A nanobody against a cyanobacterial MerR-type protein

The surface this nanobody covers has two parts: a loop rich in hydrophobic residues and prolines, and a helix face that mixes acidic, polar and nonpolar side chains. Both belong to the target, an HTH merR-type domain-containing protein from Cyanophyceae. All structures and binding effects described here are computed predictions, not measurements.

Target sequence: MTTTTAASSLTTAPTYSYKELIRTLSKRLRRRITKSTLSRWMALALIPPNPTGKPRKYSERDVLKIWFIARAIERNRNATLAQERLIDFLENYPCL

Starting nanobody: EVQLVESGGGLVQAGGSLRLSCVASGITISNSPMAWYRQPPGNERDWVATIVRERTSYADSVKGRFTVSRDNAKNTLYLQMNSLEPEDTATYYCWDSINSIWGQGTLVTVSS

The two are predicted to dock like this:
Amino acid sequence: MTTTTAASSLTTAPTYSYKELIRTLSKRLRRRITKSTLSRWMALALIPPNPTGKPRKYSERDVLKIWFIARAIERNRNATLAQERLIDFLENYPCL
Amino acid sequence: EVQLVESGGGLVQAGGSLRLSCVASGITISNSPMAWYRQPPGNERDWVATIVRERTSYADSVKGRFTVSRDNAKNTLYLQMNSLEPEDTATYYCWDSINSIWGQGTLVTVSS
Repeated sequence: MTTTTAASSLTTAPTYSYKELIRTLSKRLRRRITKSTLSRWMALALIPPNPTGKPRKYSERDVLKIWFIARAIERNRNATLAQERLIDFLENYPCL
Repeated sequence: EVQLVESGGGLVQAGGSLRLSCVASGITISNSPMAWYRQPPGNERDWVATIVRERTSYADSVKGRFTVSRDNAKNTLYLQMNSLEPEDTATYYCWDSINSIWGQGTLVTVSS
């Protein structure tokens, strides 16, 4: 069960603060992202808001889900279709 | 006015099964993307399962053991949990993504 990459363990490890999440997604999408836009995308990606007073951290898997939703919405602006495609995508990449 | 109420939790031995229910009132959930989350004692809420229309997705730790489903006539979301393990011990929450509301939670305790 030894892997030479840390990608699978790091993919789920919470490493991004909220600010780092905005910065990382802005770089990957090559566009500025507001807090309100990120909040909407997180809801569509089925990533709940932080319910506690402690800052929540996000994983690479969270980044991937949000990135996927952002790209899908940009193409056809249909939230339900984007979410269905996200589910299909996640089922095809179970090790992320 | 609008709420989700989970039920069906309890104490169960490892290897057992439970069926959780999440009854919605004040909203119709038939087309709403919904999910189950769980919060182990002293930890953050972790994703368990998602349903979007008829598509479902599961966390790797529960795949093959848990099944999410929805009964639109009863405005109810279900989580069938089989082959329960002590690591499944948590408070289970349903979440409606469109309205961004949580239920109050139902405690599941799995003993060995």

Numbering runs sequentially along each chain, not by an antibody scheme. At the start, binder Pro33, Tyr37, Trp95 and Trp102 cover Leu46 and Pro48 in the target's loop. The binder's CDR2 lies along the helix, where its Arg53 and Arg55 form salt bridges with target Glu84, and Arg55 also pairs with target Asp88. Each mutant is compared with the reference, the best design so far, beginning with this one.

Is Pro33Ser/Ile98Gly a neutral change as far as binding goes? No, it is predicted to be beneficial, and this mutant becomes the reference. In CDR1, Pro33 rests against target Leu46, whereas serine hydrogen-bonds to target Gln83. Position 98 in CDR3 has no lasting contact in either form, but neighboring Ser97 gains hydrogen bonds to the target's Gln83 and Ala43 backbone, and binder Trp95 also reaches Ala43. Glycine may help CDR3 settle, though neither edit can be credited alone.

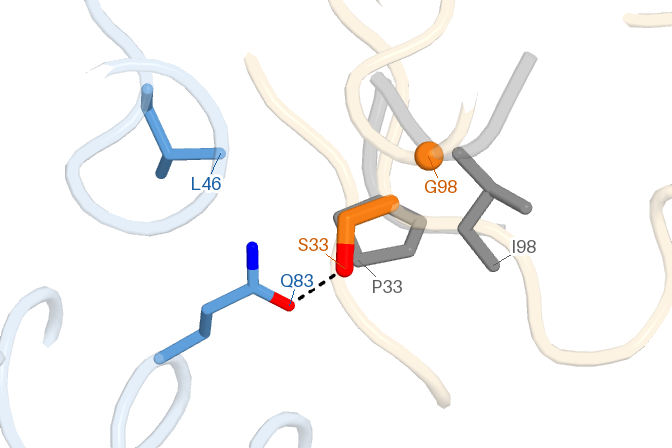
Pro33Ser/Ile98Gly near target Leu46 and Gln83, with old side chains gray, new ones orange and target residues blue. Each close-up shows one of several predicted models, with close polar atoms joined by dashes; a bond that most other predictions lack is treated as absent in the text.

Does Ser97Phe tend to improve or spoil binding? In the predictions it tends to spoil it, so the reference stands. The ring meets target Ala43 and Leu46, but the serine's hydrogen bonds disappear. Binder Trp95 also loses target Leu46 and Ile47, and binder Trp102 loses its hydrogen bond to the backbone of target Pro49. The large rings at 95 and 97 may be competing for one patch.

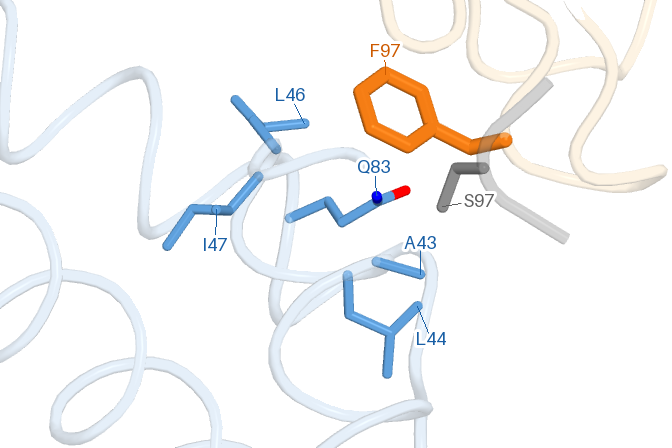
Ser97Phe beside target Ala43, Leu46, Ile47 and Gln83.

Assume Ser33Gln/Ser57Asn is introduced. Is binding predicted to drop? Yes, sharply, and neither edit is kept. In the reference, Ser33 hydrogen-bonds to target Gln83, and Ser57 in CDR2 to target Glu91. Longer amides may not fit the same geometry, but the mutant cannot be placed reliably on the target, so the cause stays open.

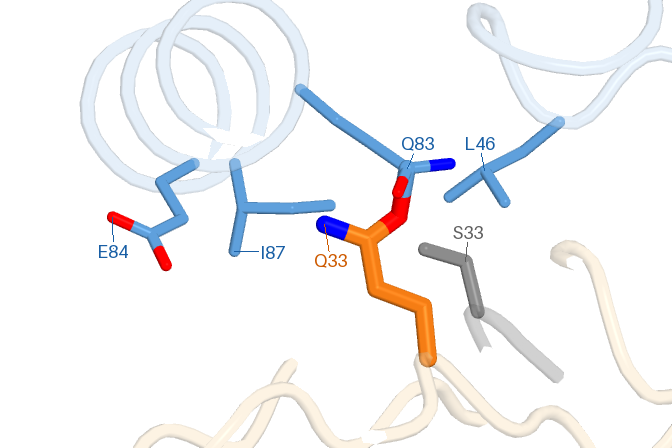
Ser33Gln with target Leu46, Gln83, Glu84 and Ile87.

Does Arg55Phe/Ser97Ala make this a better binder? No, a far worse one by prediction, and it is set aside. The edits remove both the charge that pairs with target Glu84 and Asp88 and the hydroxyl that bonds to target Ala43 and Gln83. No dependable bound structure emerges, and either loss could be responsible.

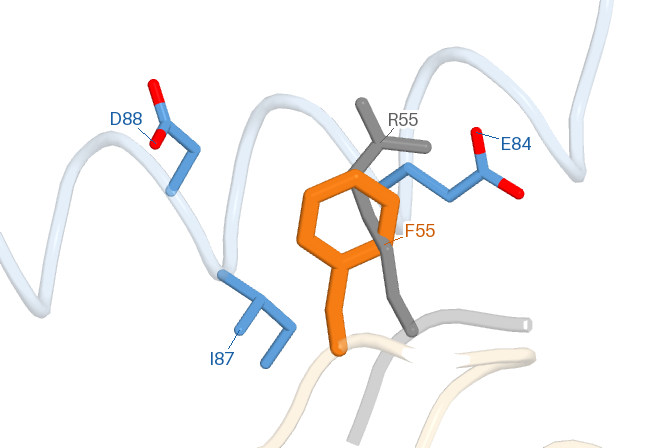
Arg55Phe with target Glu84, Ile87 and Asp88.

If Trp95Val/Ser97Phe were adopted, would it be worth keeping? Yes, modelled binding improves, and this is the new reference. Trp95 had spanned target Ala43 and Leu46 through Pro49. The smaller valine touches only Pro49, while Phe97 trades the serine's hydrogen bonds for packing against target Ala43, Leu46, Ile47 and Pro48. Binder Val52, Ser100 and Trp102 add contacts with that loop, although binder Arg55 loses its salt bridge to target Glu84. Since the same phenylalanine hurts beside Trp95, the likely lesson is that valine makes room for it.

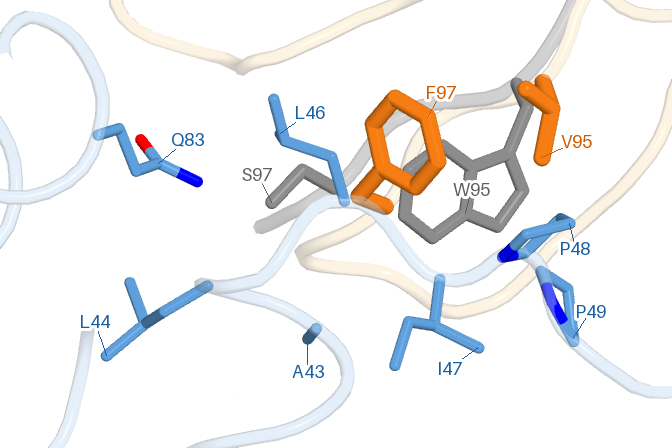
Trp95Val/Ser97Phe with target Ala43, Leu46, Ile47, Pro48, Pro49 and Gln83.

Is the effect of Phe97Leu on affinity positive, negative or null? Strongly negative, as computed, so Phe97 stays. Leucine is also hydrophobic, yet the mutant finds no convincing position on the target. It probably lacks the broad, flat surface with which the ring spans target Ala43 and the loop.

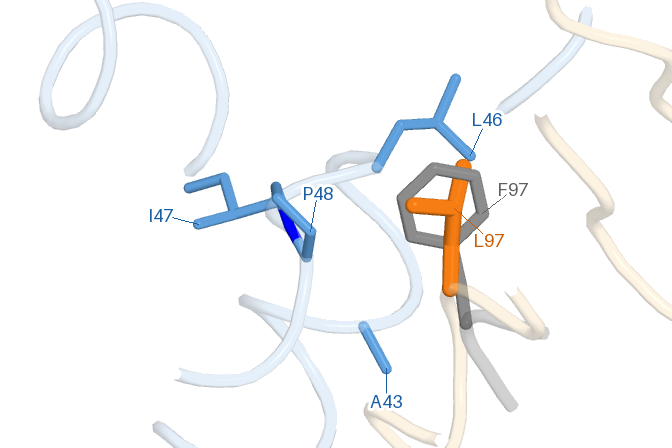
Phe97Leu laid onto the earlier design's pose, with target Ala43, Leu46, Ile47 and Pro48.

Is Phe97Arg neutral for binding? No, it is predicted to be very detrimental, and the reference is unchanged. How this mutant would sit is uncertain. Arginine has ample reach, but in the ring's place it would bring a charge onto a nonpolar patch, which is presumably costly.

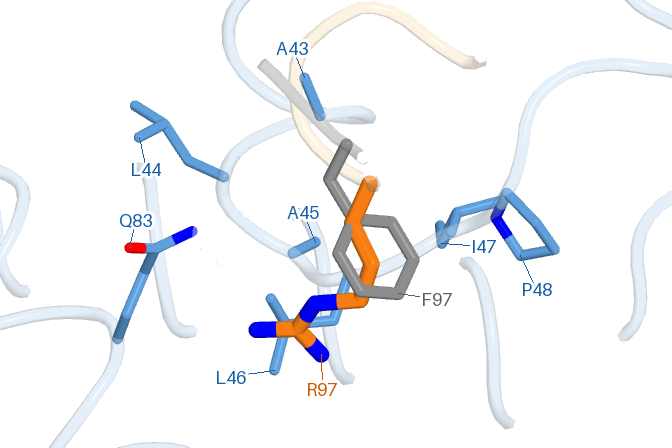
Phe97Arg laid onto the earlier design's pose, with target Ala43 through Pro48 and Gln83.

Would Thr50Gln/Val52Ile tend to improve binding or spoil it? It seems to do neither in the model, and the edits are not carried forward. In CDR2, residue 50 only grazes target Leu46 either way, and Ile52 covers target Leu46, Gln83 and Ile87 just as valine does. Binder Arg55 gains salt bridges to target Glu84 and Glu91 and packing against Ile87, so added contacts need not mean a better design.

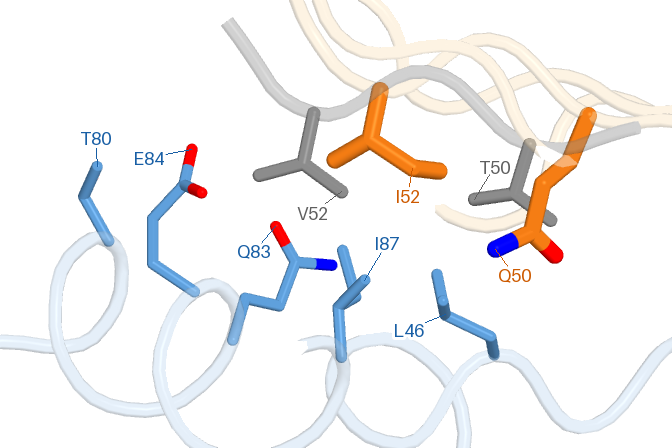
Thr50Gln/Val52Ile with target Leu46, Gln83, Glu84 and Ile87.

Suppose Ser57Arg is introduced. Is binding predicted to drop? No, it is predicted to rise, and the mutant takes over as the reference. Serine at this stage hardly reaches target Glu91, whereas arginine lies against both Leu90 and Glu91. Binder Arg53 leaves target Thr80 and hydrogen-bonds to Gln83, while binder Arg55 engages the charge and backbone of target Glu84. These gains apparently outweigh having the like charge of target Arg61 close to the new arginine.

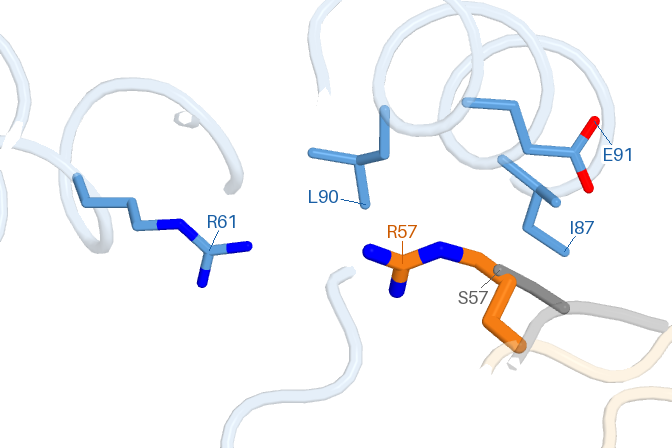
Ser57Arg among target Arg61, Ile87, Leu90 and Glu91.

Does Val52Pro/Arg53Pro make the nanobody a better binder? No, it is expected to be much worse, and both edits are dropped. Pro52 keeps target Ile87 but gives up Leu46 and Gln83. Pro53 merely brushes target Gln83, where arginine offered a hydrogen bond along with a salt bridge to Glu84. Binder Arg55 loses its bonds to Glu84 too, and a new salt bridge from binder Arg57 to target Glu91 does not compensate. Consecutive prolines may also distort CDR2.

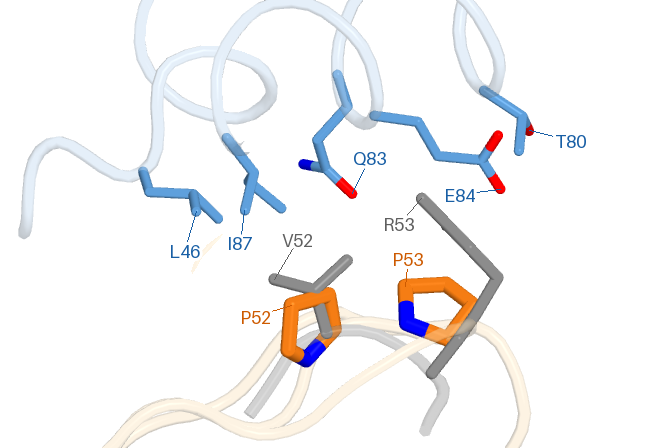
Val52Pro/Arg53Pro with target Leu46, Thr80, Gln83, Glu84 and Ile87.

If Phe97Asn were adopted, would it be worth keeping? No, predicted binding declines steeply, and the reference holds. The model offers no trustworthy arrangement of the complex. A small polar amide is probably a poor substitute for the ring against target Ala43, Leu46, Ile47 and Pro48.

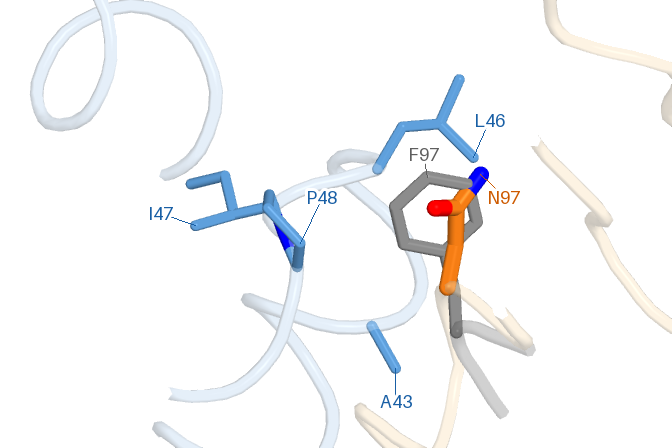
Phe97Asn laid onto the earlier design's pose, with target Ala43, Leu46, Ile47 and Pro48.

With Arg57 now in the binder, is the effect of Phe97Leu on affinity positive, negative or null? The prediction is again strongly negative, and phenylalanine remains. As before, the mutant has no well-defined placement, which suggests that better contact with the helix cannot replace the ring's hold on the loop.

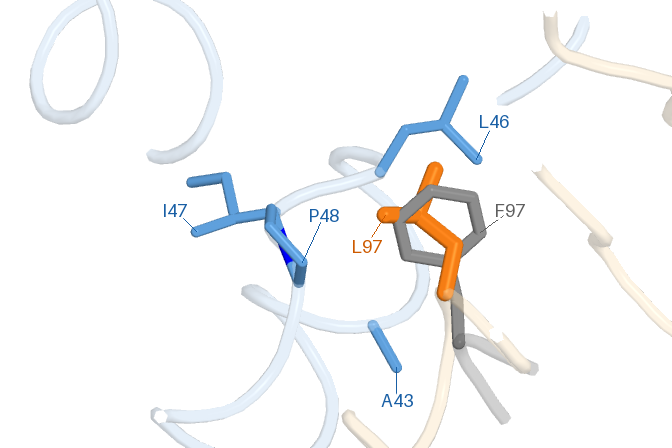
Phe97Leu overlaid on the earlier design's pose, beside target Ala43, Leu46, Ile47 and Pro48.

Is Ser33Ile/Phe97Ile a neutral change? No, it is computed to be detrimental, and it is not kept. Ile33 exchanges the hydrogen bond to target Gln83 for contact with Leu46. The nanobody also sits differently, with Ile97 against target Leu90 and Glu91, away from the patch that phenylalanine covers. These contacts thus describe another binding mode.

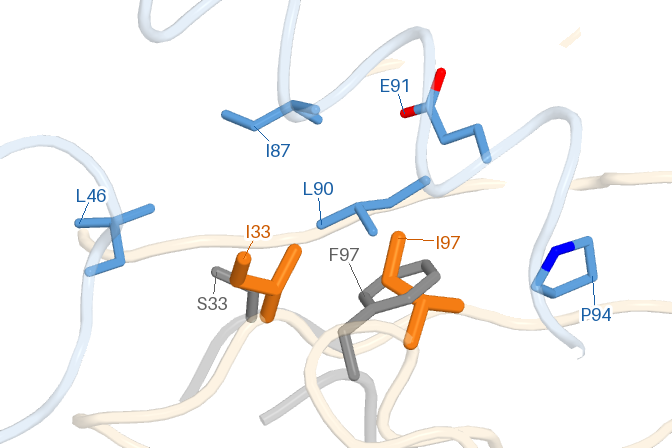
Ser33Ile/Phe97Ile with the old binder laid onto the new pose, showing target Leu46, Ile87, Leu90 and Glu91.

Does Arg57Trp tend to help or harm binding? It tends to harm it in the predictions, so Arg57 is retained. Tryptophan removes the like charge near target Arg61 and lies against target Ile87, Glu91 and Leu96, but no longer Leu90. Binder Val52 loses target Gln83, and binder Arg55 loses its hydrogen bond to the backbone of target Glu84. The bulky ring may shift CDR2 from its better fit.

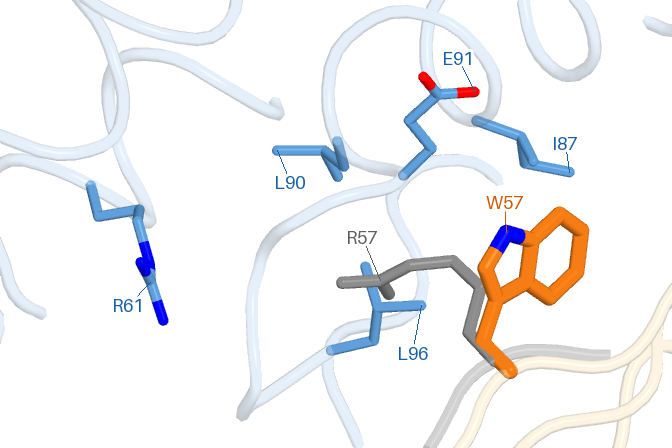
Arg57Trp among target Arg61, Ile87, Leu90, Glu91 and Leu96.

Assume Arg55Gly/Phe97Arg is introduced. Is binding predicted to fall? Yes, a long way, and the reference stays. Glycine cannot supply the salt bridges that Arg55 makes with target Glu84, Asp88 and Glu91, and the ring on the loop is gone too. No reliable complex results. Phe97Arg alone was already very damaging in an earlier reference, so the glycine's share is unknown.

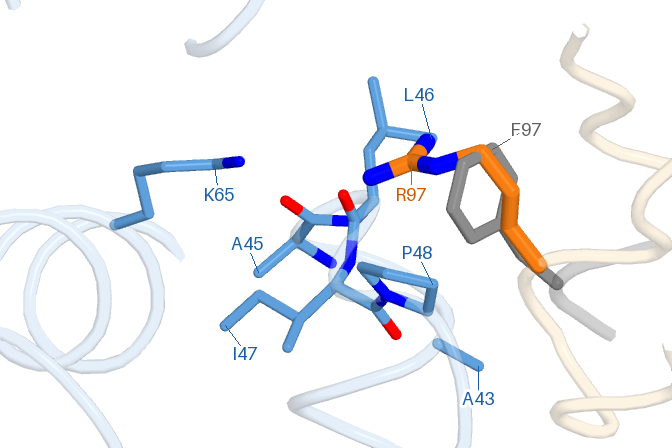
Phe97Arg laid onto the earlier design's pose, with target Ala43, Leu46, Ile47, Pro48 and Lys65.

Does Phe97Ile alone make a better binder? No, a far worse one according to the model, and it is discarded. Its position on the target is unresolved. Like leucine, isoleucine is nonpolar but branched, and it seems unable to reproduce the ring's fit across target Ala43 and the loop.

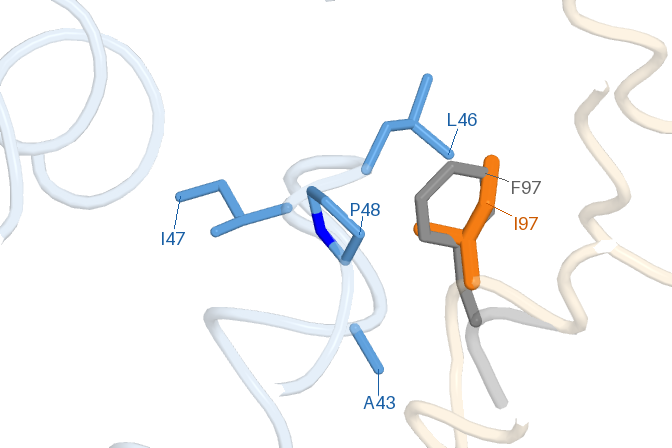
Phe97Ile laid onto the earlier design's pose, with target Ala43, Leu46, Ile47 and Pro48.

The best design overall carries Pro33Ser/Ser57Arg/Trp95Val/Ser97Phe/Ile98Gly. It is predicted to bind far better than the starting nanobody, and its interface is modelled with confidence.

Final sequence: EVQLVESGGGLVQAGGSLRLSCVASGITISNSSMAWYRQPPGNERDWVATIVRERTRYADSVKGRFTVSRDNAKNTLYLQMNSLEPEDTATYYCVDFGNSIWGQGTLVTVSS

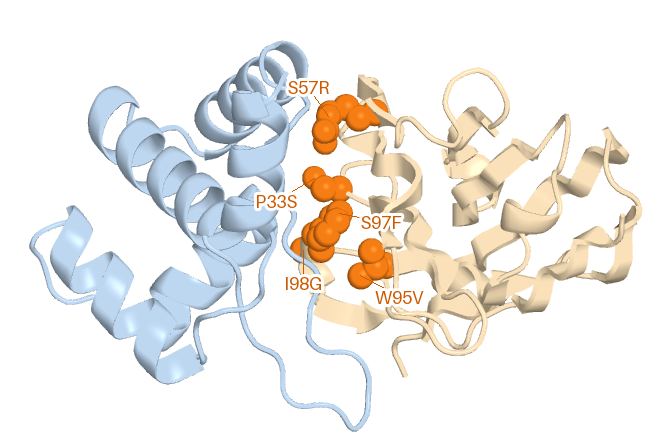
The whole final complex, with the target pale blue, the binder pale orange and side chains that differ from the start as orange spheres.

What does this target want from a binder? Over its Ala43, Leu46, Ile47 and Pro48, the predictions favor phenylalanine at binder position 97, paired with a small neighbor, valine, at 95. Binder Tyr37, Ser100 and Trp102 complete the cover of target Pro48 and Pro49. Along the helix, they favor a branched hydrophobic residue at binder position 52, either valine or isoleucine, with arginines at 53 and 55 facing the acidic side chains and another at 57 reaching target Leu90 and Glu91. Binder Ser33, which hydrogen-bonds to target Gln83, is favored together with Gly98. Support for positions 33, 53, 55 and 98 comes only from combined edits and modelled contacts.

The predictions disfavor large rings at both 95 and 97, tryptophan at 57 and paired prolines at 52 and 53. Most consistently, they disfavor replacing Phe97 with the aliphatic, polar or charged side chains tried, which suggests that this patch rewards shape as well as hydrophobicity.